# Nanobody Recognition of a Putative Endonuclease

The target is a putative endonuclease from Bacteroidota.

Target sequence: MACYFYILRSARLDKFYVGHTCEDLEERIRKHLSNHSGFTAKSKDWELVYHEEFSDKGAAYFRERTVKAWKSKKKINDLINSIG

Starting nanobody, numbered sequentially rather than by an antibody scheme: EVQLVESGGGVVQPGGSLRLSCAASGFTLSRYIMYWYRQAAGIERELIASIDNLGDTAYVDSVKGRFTISRDNSENTMYLQMNSLRAEDTGLYYCAKDTRKRDSRGRIRGTVDYWGQGTLVTVSS

Structure prediction before any mutation:
């Protein structure tokens, strides 16, 4: 079973959304774009800009919690642009 | 040859403390996401804590506030400080290394590629 840590960006809002899923990643993003409430409902231009695959759902969840705790666009941009 | 060697397990009363060590060789521990897992008898291994290459940590709710993962990069060793131990913490504790590989399409994939042999923690009244 593949799980994902992922980052979406809205250029319109200049914001990131950080999440994880064990669903198909394309389907999960489609749900975000059809969402009528919550953080990602604030815009329709959310785009997947980064993801990491994990074989352990807890690992993907831990990654999400760690990156959310940064509360730093700079650290998120560094991660997106990192070579590994 | 990558090796992970756990130590520090033992028998302790409820409310007690133990400090587990994971000595790593064959790779630089701080370049990877490292995990602690535990396994109680008859149950699958449970991920309980992680520390990443930036030193940021995460925990499952059942140990949060009681366990602290850390590392000493000069000793290439990871630790798990376990406080306020409970009977349900009894089990075999493993450290584990994430692959953190970039594939040919540029995607980062993580899976555990190396495990230690485990160190036994028994919390008994």
């Amino acid at each position: 079973m593949a799980c994902y840590f992922y980052i979406l960006r809205s250029a319109r809002l200049d914001k990131f959304y950080v999440g994880h899923t064990c669903e198909d990643l394309e389907e999960r993003i489609r749900k975000h774009l059809s969402n009528h409430s919550g953080f990602t409902a604030k815009s329709k231009d959310w785009e997947l800009v980064y993801h990491e695959e994990f074989s352990d759902k807890g690992a993907a969840y831990f990654r999400e919690r760690t990156v959310k705790a940064w509360k730093s666009k700079k650290k998120i941009n560094d991660l997106i642009n990192s070579i590994g | 040859e990558v090796q992970l060697v756990e130590s520090g397990g033992g028998v302790v009363q409820p409310g007690g403390s133990l400090r587990l060590s994971c000595a790593a060789s064959g790779f630089t521990l701080s370049r990877y996401i490292m995990y602690w897992y535990r396994q109680a008898a008859g149950i699958e291994r449970e991920l309980i804590a992680s520390i990443d290459n930036l030193g940021d940590t995460a925990y499952v709710d059942s140990v949060k506030g009681r366990f602290t993962i850390s590392r000493d990069n000069s000793e290439n060793t990871m630790y798990l400080q376990m406080n306020s131990l409970r009977a349900e913490d009894t089990g075999l504790y493993y450290c584990a290394k994430d692959t953190r590989k970039r594939d040919s399409r540029g995607r980062i994939r993580g899976t555990v590629d190396y495990w230690g042999q485990g160190t036994l923690v028994t919390v008994s009244s």

All structures and binding outcomes here are predicted by a model that scores the interface, not measured.

## 1. Asp52→Leu

In the nanobody's CDR2, Asp52 forms a salt bridge with target Arg63. Leucine is predicted to weaken binding, so aspartate stays. The model cannot place this variant reliably, but a hydrocarbon side chain may be a poor neighbor for this polar patch.

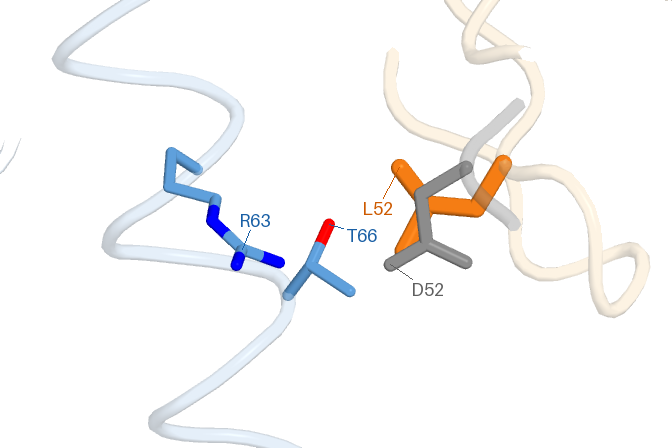
Asp52→Leu, with the old side chain in gray, the new one in orange, and target Arg63 and Thr66 in blue. These views use one predicted model apiece and draw its polar contacts as dashes; the discussion ignores those that don't recur across predictions.

## 2. Leu54→Val/Ile108→Val

Leu54 in CDR2 rests against target Trp70, while Ile108 in CDR3 lies on target Glu52 and hydrogen-bonds to Glu53, backbone to backbone. Shortening both is disfavored by the calculation, and neither mutation is kept. No dependable binding geometry emerges. Lost packing is a plausible cause, though this variant cannot show at which site.

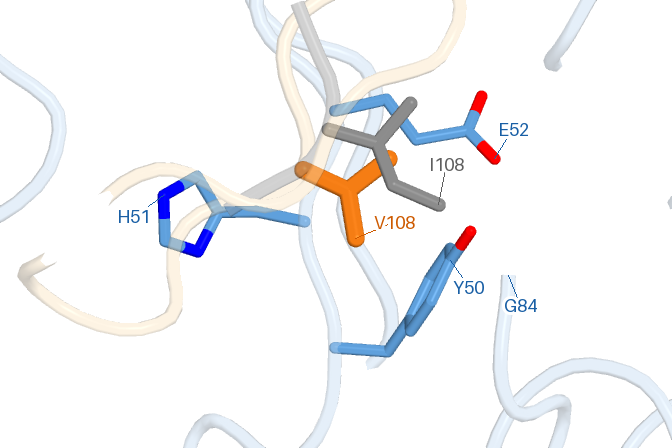
Ile108→Val beside target Tyr50, His51, Glu52 and Gly84.

## 3. Arg102→Thr

Arg102 in CDR3 leans on target Ile83 and hydrogen-bonds to the backbone of Ser82 and Ile83. With threonine, predicted binding is reduced, and the starting design stands. The modelled complex is too uncertain to show whether the cost lies in lost contacts or in the effect of a β-branched residue on the loop.

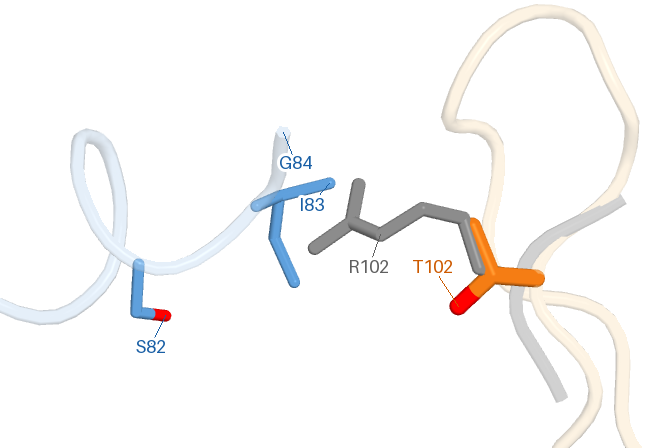
Arg102→Thr near target Ser82, Ile83 and Gly84.

## 4. Gly110→Val

Gly110 in CDR3 makes main-chain hydrogen bonds with the backbone of target Glu53 and Ser55, at the end of a strand. Valine is predicted to strengthen binding, and this variant becomes the best design so far. The hydrogen bonds persist and the new side chain meets target Phe54, although binder Asp56 loses contact with target Thr66, and binder Arg107 with target His51. A small side chain probably fills space that glycine leaves empty.

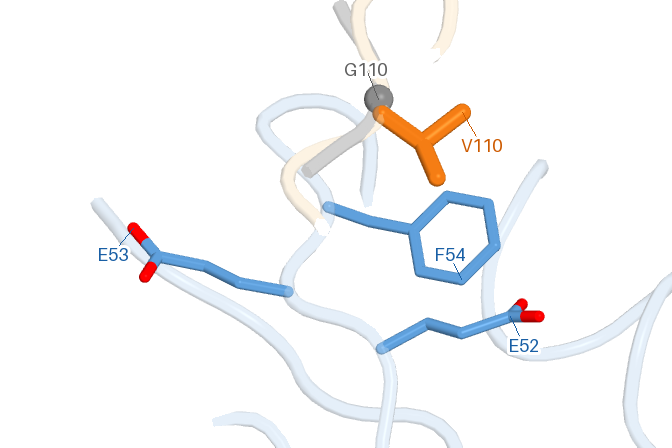
Gly110→Val alongside target Glu52, Glu53 and Phe54.

## 5. Arg100→Gln

Arg100 in CDR3 forms a salt bridge with target Glu52 while lying near the like charge of target Arg63. Glutamine is far inferior by the score and is not adopted. The variant has no well-defined placement, but the result suggests that the salt bridge is worth more than any relief from repulsion.

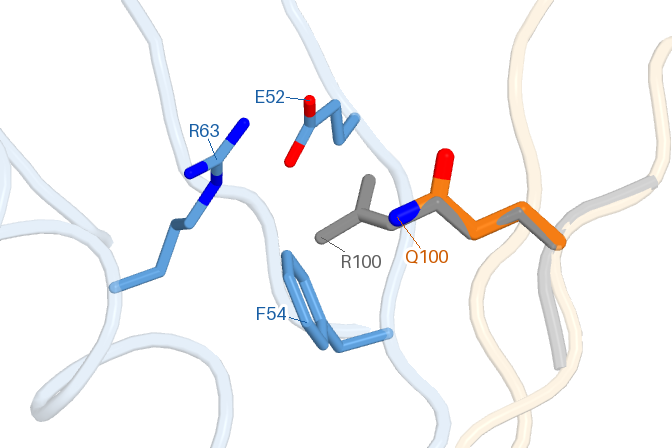
Arg100→Gln with target Glu52, Phe54 and Arg63.

## 6. Ser50→Ile/Arg102→Phe

Ser50 in CDR2 touches Phe62 on a target helix, and Arg102 rests on target Ile83. Predicted binding is reduced, so both mutations are dropped.

Ile50 still meets Phe62, but Phe102 finds no stable partner and the nanobody shifts. Its Asn53, Leu54 and Asp56 gain contacts with target Ser82, Asp78 and Lys75, respectively, while its Tyr35, Tyr37 and Leu47 lose theirs with target Ala59, Asp56 and Gly58. This exchange may explain the decline, which cannot be assigned to either mutation alone.

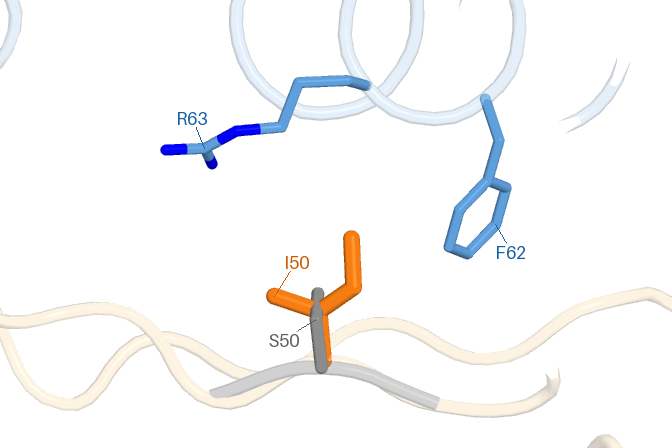
Ser50→Ile near target Phe62 and Arg63, with the old binder laid onto the new pose.

## 7. Tyr35→Trp

Tyr35 in CDR1 sits against the small Ala59 of the target helix. Tryptophan is disfavored by the calculation, and tyrosine remains. The larger ring reaches target Phe54 and Arg63, and binder Asp56 gains a salt bridge with target Lys75. However, binder Ser50 and Ile108 lose their packing on target Phe62 and Glu52, and Val110 loses its backbone bond to target Ser55. The added bulk appears to displace useful contacts.

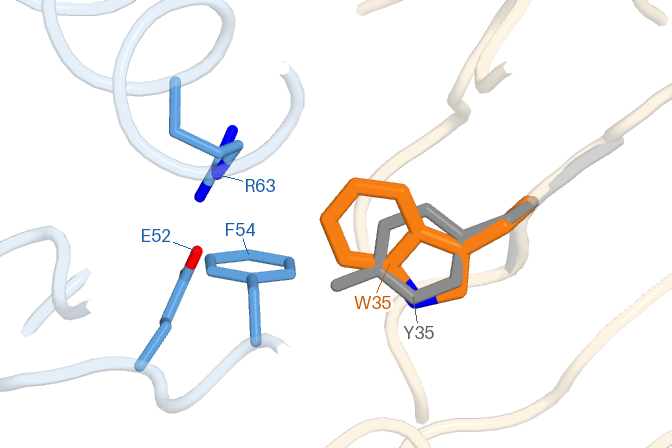
Tyr35→Trp with target Glu52, Phe54 and Arg63, the old binder superimposed on the new pose.

## 8. Ile108→Val

In the best design so far, Ile108 touches target Tyr50 and Glu52 and pairs with the backbone of Glu53. Predicted binding is essentially unchanged by valine, and isoleucine is retained. Val108 gives up only Tyr50, while binder Asp56 and Arg107 regain target Thr66 and His51. This tolerance points to Leu54→Val as the likelier liability in variant 2, although that variant still has Gly110.

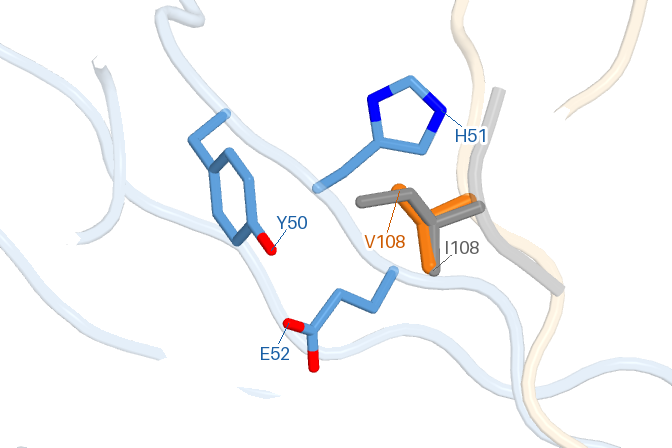
Ile108→Val against target Tyr50, His51 and Glu52.

## 9. Arg109→Pro/Val110→Leu

Arg109 only grazes target Glu53, whereas Val110 bonds to the target backbone and contacts Phe54. The pair of mutations is predicted to weaken binding greatly and is discarded. No reliable structure results. Proline could distort the paired backbone, leucine could be too large, or both.

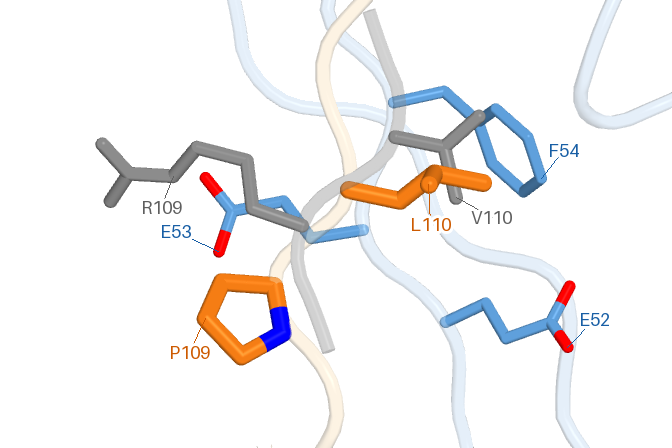
Arg109→Pro/Val110→Leu along target Glu52, Glu53 and Phe54.

## 10. Ala58→Asn

Ala58 in CDR2 lies against target Phe62. Asparagine is about equal by the score and is not carried forward. It preserves that contact and adds hydrogen bonds to target Arg65, Thr66 and the backbone of Phe62. These bonds may merely repay the cost of stripping water from the polar groups.

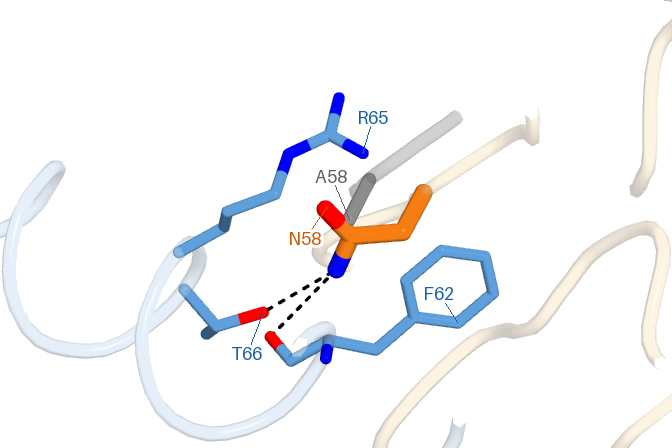
Ala58→Asn facing target Phe62, Arg65 and Thr66.

## 11. Arg100→Asn/Ile108→Lys

Both original residues engage target Glu52, Arg100 through charge and Ile108 through packing that extends to Tyr50. The calculation strongly disfavors this variant, and the best design so far stands. The model settles on no clear arrangement. The effects cannot be separated, but lysine at 108 apparently fails to substitute for the charge removed at 100.

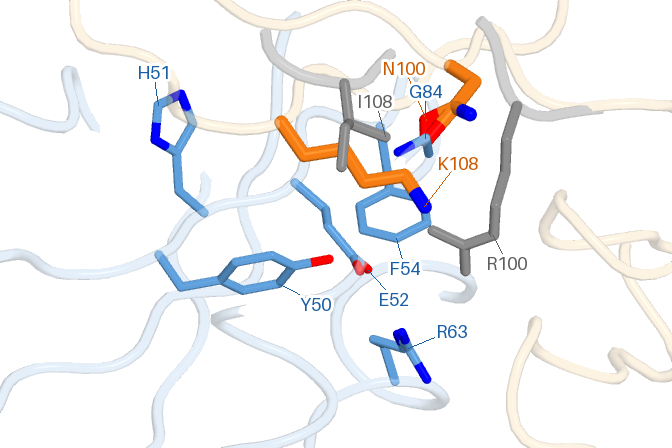
Arg100→Asn/Ile108→Lys with target residues including Tyr50, Glu52, Phe54 and Arg63.

## 12. Arg102→Leu

Arg102 contacts Ile83 near the target's C-terminus. With leucine, predicted binding stays about the same, and arginine is kept. Leu102 makes no persistent contact, so the Ile83 interaction seems dispensable here. The penalty in variant 3 may therefore reflect threonine itself or the earlier Gly110 background.

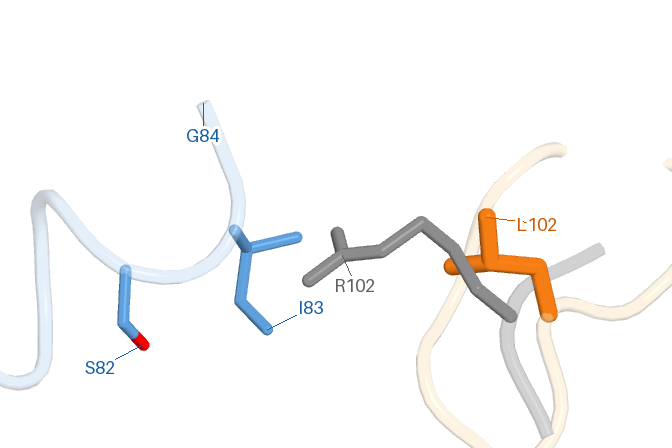
Arg102→Leu beside target Ser82, Ile83 and Gly84.

## 13. Val110→Leu/Thr111→Ser

Val110 sits against target Phe54, and its neighbor Thr111 brushes target Ser55. Predicted binding is sharply reduced, and neither mutation survives. The variant's placement is uncertain. Leu110 is common to this large loss and that of variant 9, which suggests crowding beside the target strand, although neither variant isolates it.

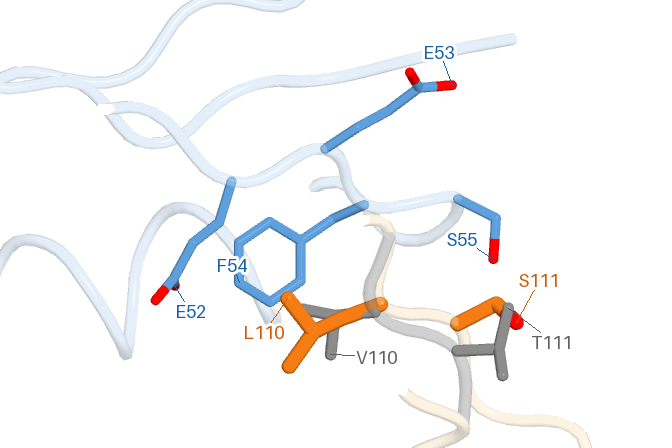
Val110→Leu/Thr111→Ser along target Glu52 through Ser55.

## 14. Val110→Ser

Val110 combines backbone bonds to target Glu53 and Ser55 with side-chain contact to Phe54. The calculation has no clear preference between serine and valine, so valine stays. Ser110 preserves all these interactions. Binder Asp56, Arg107 and Thr111 engage target Thr66, His51 and Ser55, respectively, while Ile108 leaves target Tyr50. Compact size seems to matter more at 110 than hydrophobicity.

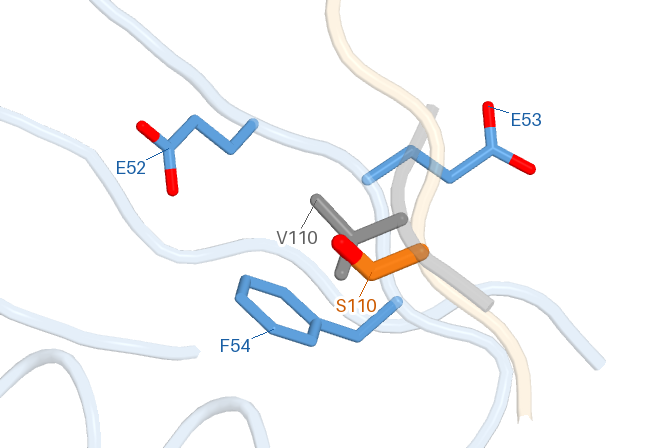
Val110→Ser next to target Glu52, Glu53 and Phe54.

## 15. Asp52→Thr/Arg100→Gln

Asp52 now only skims target Thr66 and Trp70, while Arg100 maintains its salt bridge with target Glu52. This variant is inferior by the score and is set aside. Thr52 scarcely reaches Thr66, and Gln100 has no lasting partner. Binder Leu54 and Ile108 lose target Trp70 and Tyr50, though Asp56 and Arg107 recover target Thr66 and His51. The missing salt bridge probably contributes, but the contacts do not explain why the loss is milder than with Arg100→Gln alone.

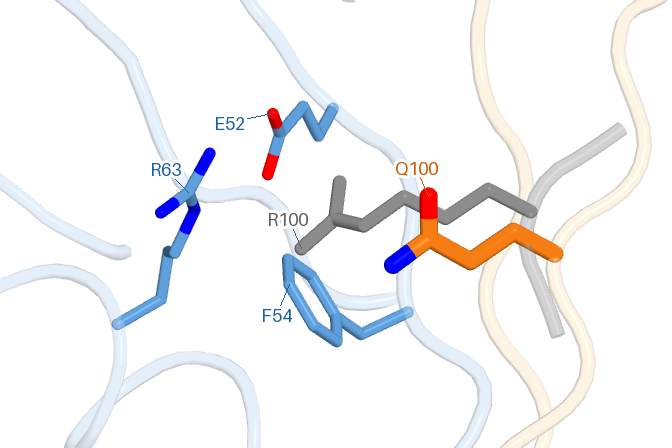
Arg100→Gln near target Glu52, Phe54 and Arg63.

## 16. Ile33→Phe/Ala58→Tyr

Ile33 in CDR1 touches target Arg63, and Ala58 touches Phe62 on the same helix. Predicted binding is greatly improved, making this the best design so far.

Phe33 stays against Arg63, while Tyr58 spreads across target Tyr61, Phe62 and Arg65. Binder Lys64 also no longer lies near the like charge of Arg65. Aromatic rings offer broad surfaces to both other rings and arginine side chains, so fuller coverage of the helix is a likely explanation. Each mutation's share is unknown.

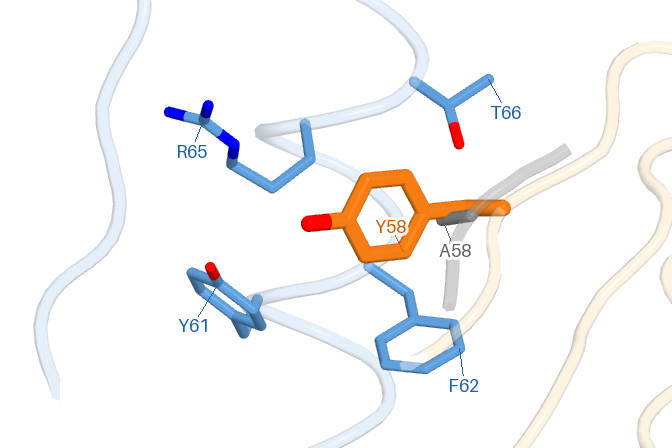
Ala58→Tyr with target Tyr61, Phe62, Arg65 and Thr66.

## 17. Tyr58→Asp/Tyr59→Phe

Tyr58 covers target Tyr61, Phe62 and Arg65, whereas binder Tyr59 makes only glancing contact with Phe62. Together, the mutations are predicted to weaken binding severely, and both tyrosines are retained. Asp58 still touches Phe62 and Arg65 and forms a salt bridge with the latter, but it loses Tyr61. Phe59 remains peripheral, and binder Lys64 again approaches Arg65. A new ion pair seemingly cannot replace the ring's packing, though an effect of Phe59 is not excluded.

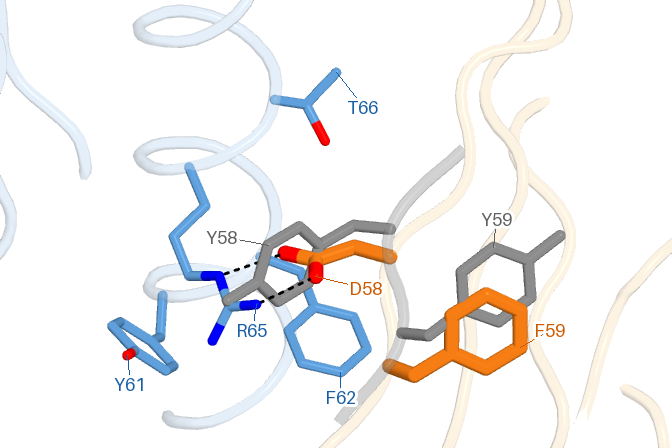
Tyr58→Asp/Tyr59→Phe facing target Tyr61, Phe62, Arg65 and Thr66.

## The resulting design and the target's preferences

The best design overall is variant 16, which carries Ile33→Phe/Ala58→Tyr/Gly110→Val and is far superior to the starting nanobody by the score.

Final sequence: EVQLVESGGGVVQPGGSLRLSCAASGFTLSRYFMYWYRQAAGIERELIASIDNLGDTYYVDSVKGRFTISRDNSENTMYLQMNSLRAEDTGLYYCAKDTRKRDSRGRIRVTVDYWGQGTLVTVSS

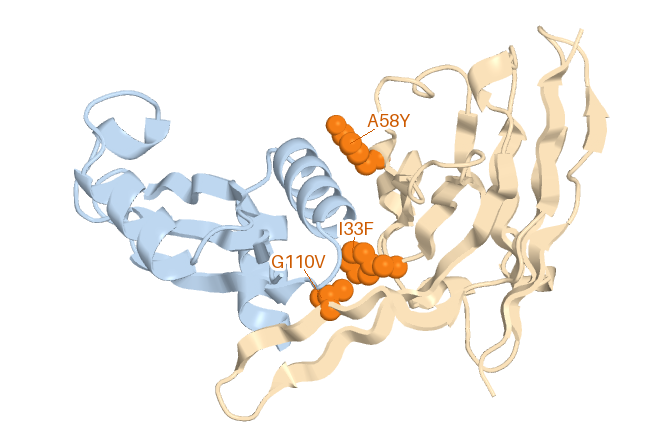
The final complex, with the target in pale blue, the binder in pale orange, and the side chains that differ from the start as orange spheres.

The confidently modelled interface rests mainly on a target helix and strand. On the helix, the predictions favor broad aromatic packing: binder Phe33 against target Arg63, together with Tyr58 across target Tyr61, Phe62 and Arg65. Binder Leu47, Ser50 and Val60 also surround Phe62. Tyrosine is preferred to tryptophan at 35, opposite target Ala59, and Leu54 is probably worth keeping against target Trp70.

Along the strand, the predictions favor backbone pairing of binder residues 108 and 110 with target Glu53 and the adjoining Ser55. Isoleucine or valine serves at 108, and a compact side chain, valine or serine, suits 110 beside target Phe54. Arginine is favored at 100, opposite target Glu52, whereas position 102 tolerates leucine.

The calculations argue against neutralizing Arg100, placing leucine at 52 or threonine at 102, and using combinations that put leucine at 110 or aspartate at 58. Added hydrogen bonds or salt bridges do not by themselves ensure better predicted binding. The favored designs extend packing while preserving the backbone pairing and the salt bridge to target Glu52.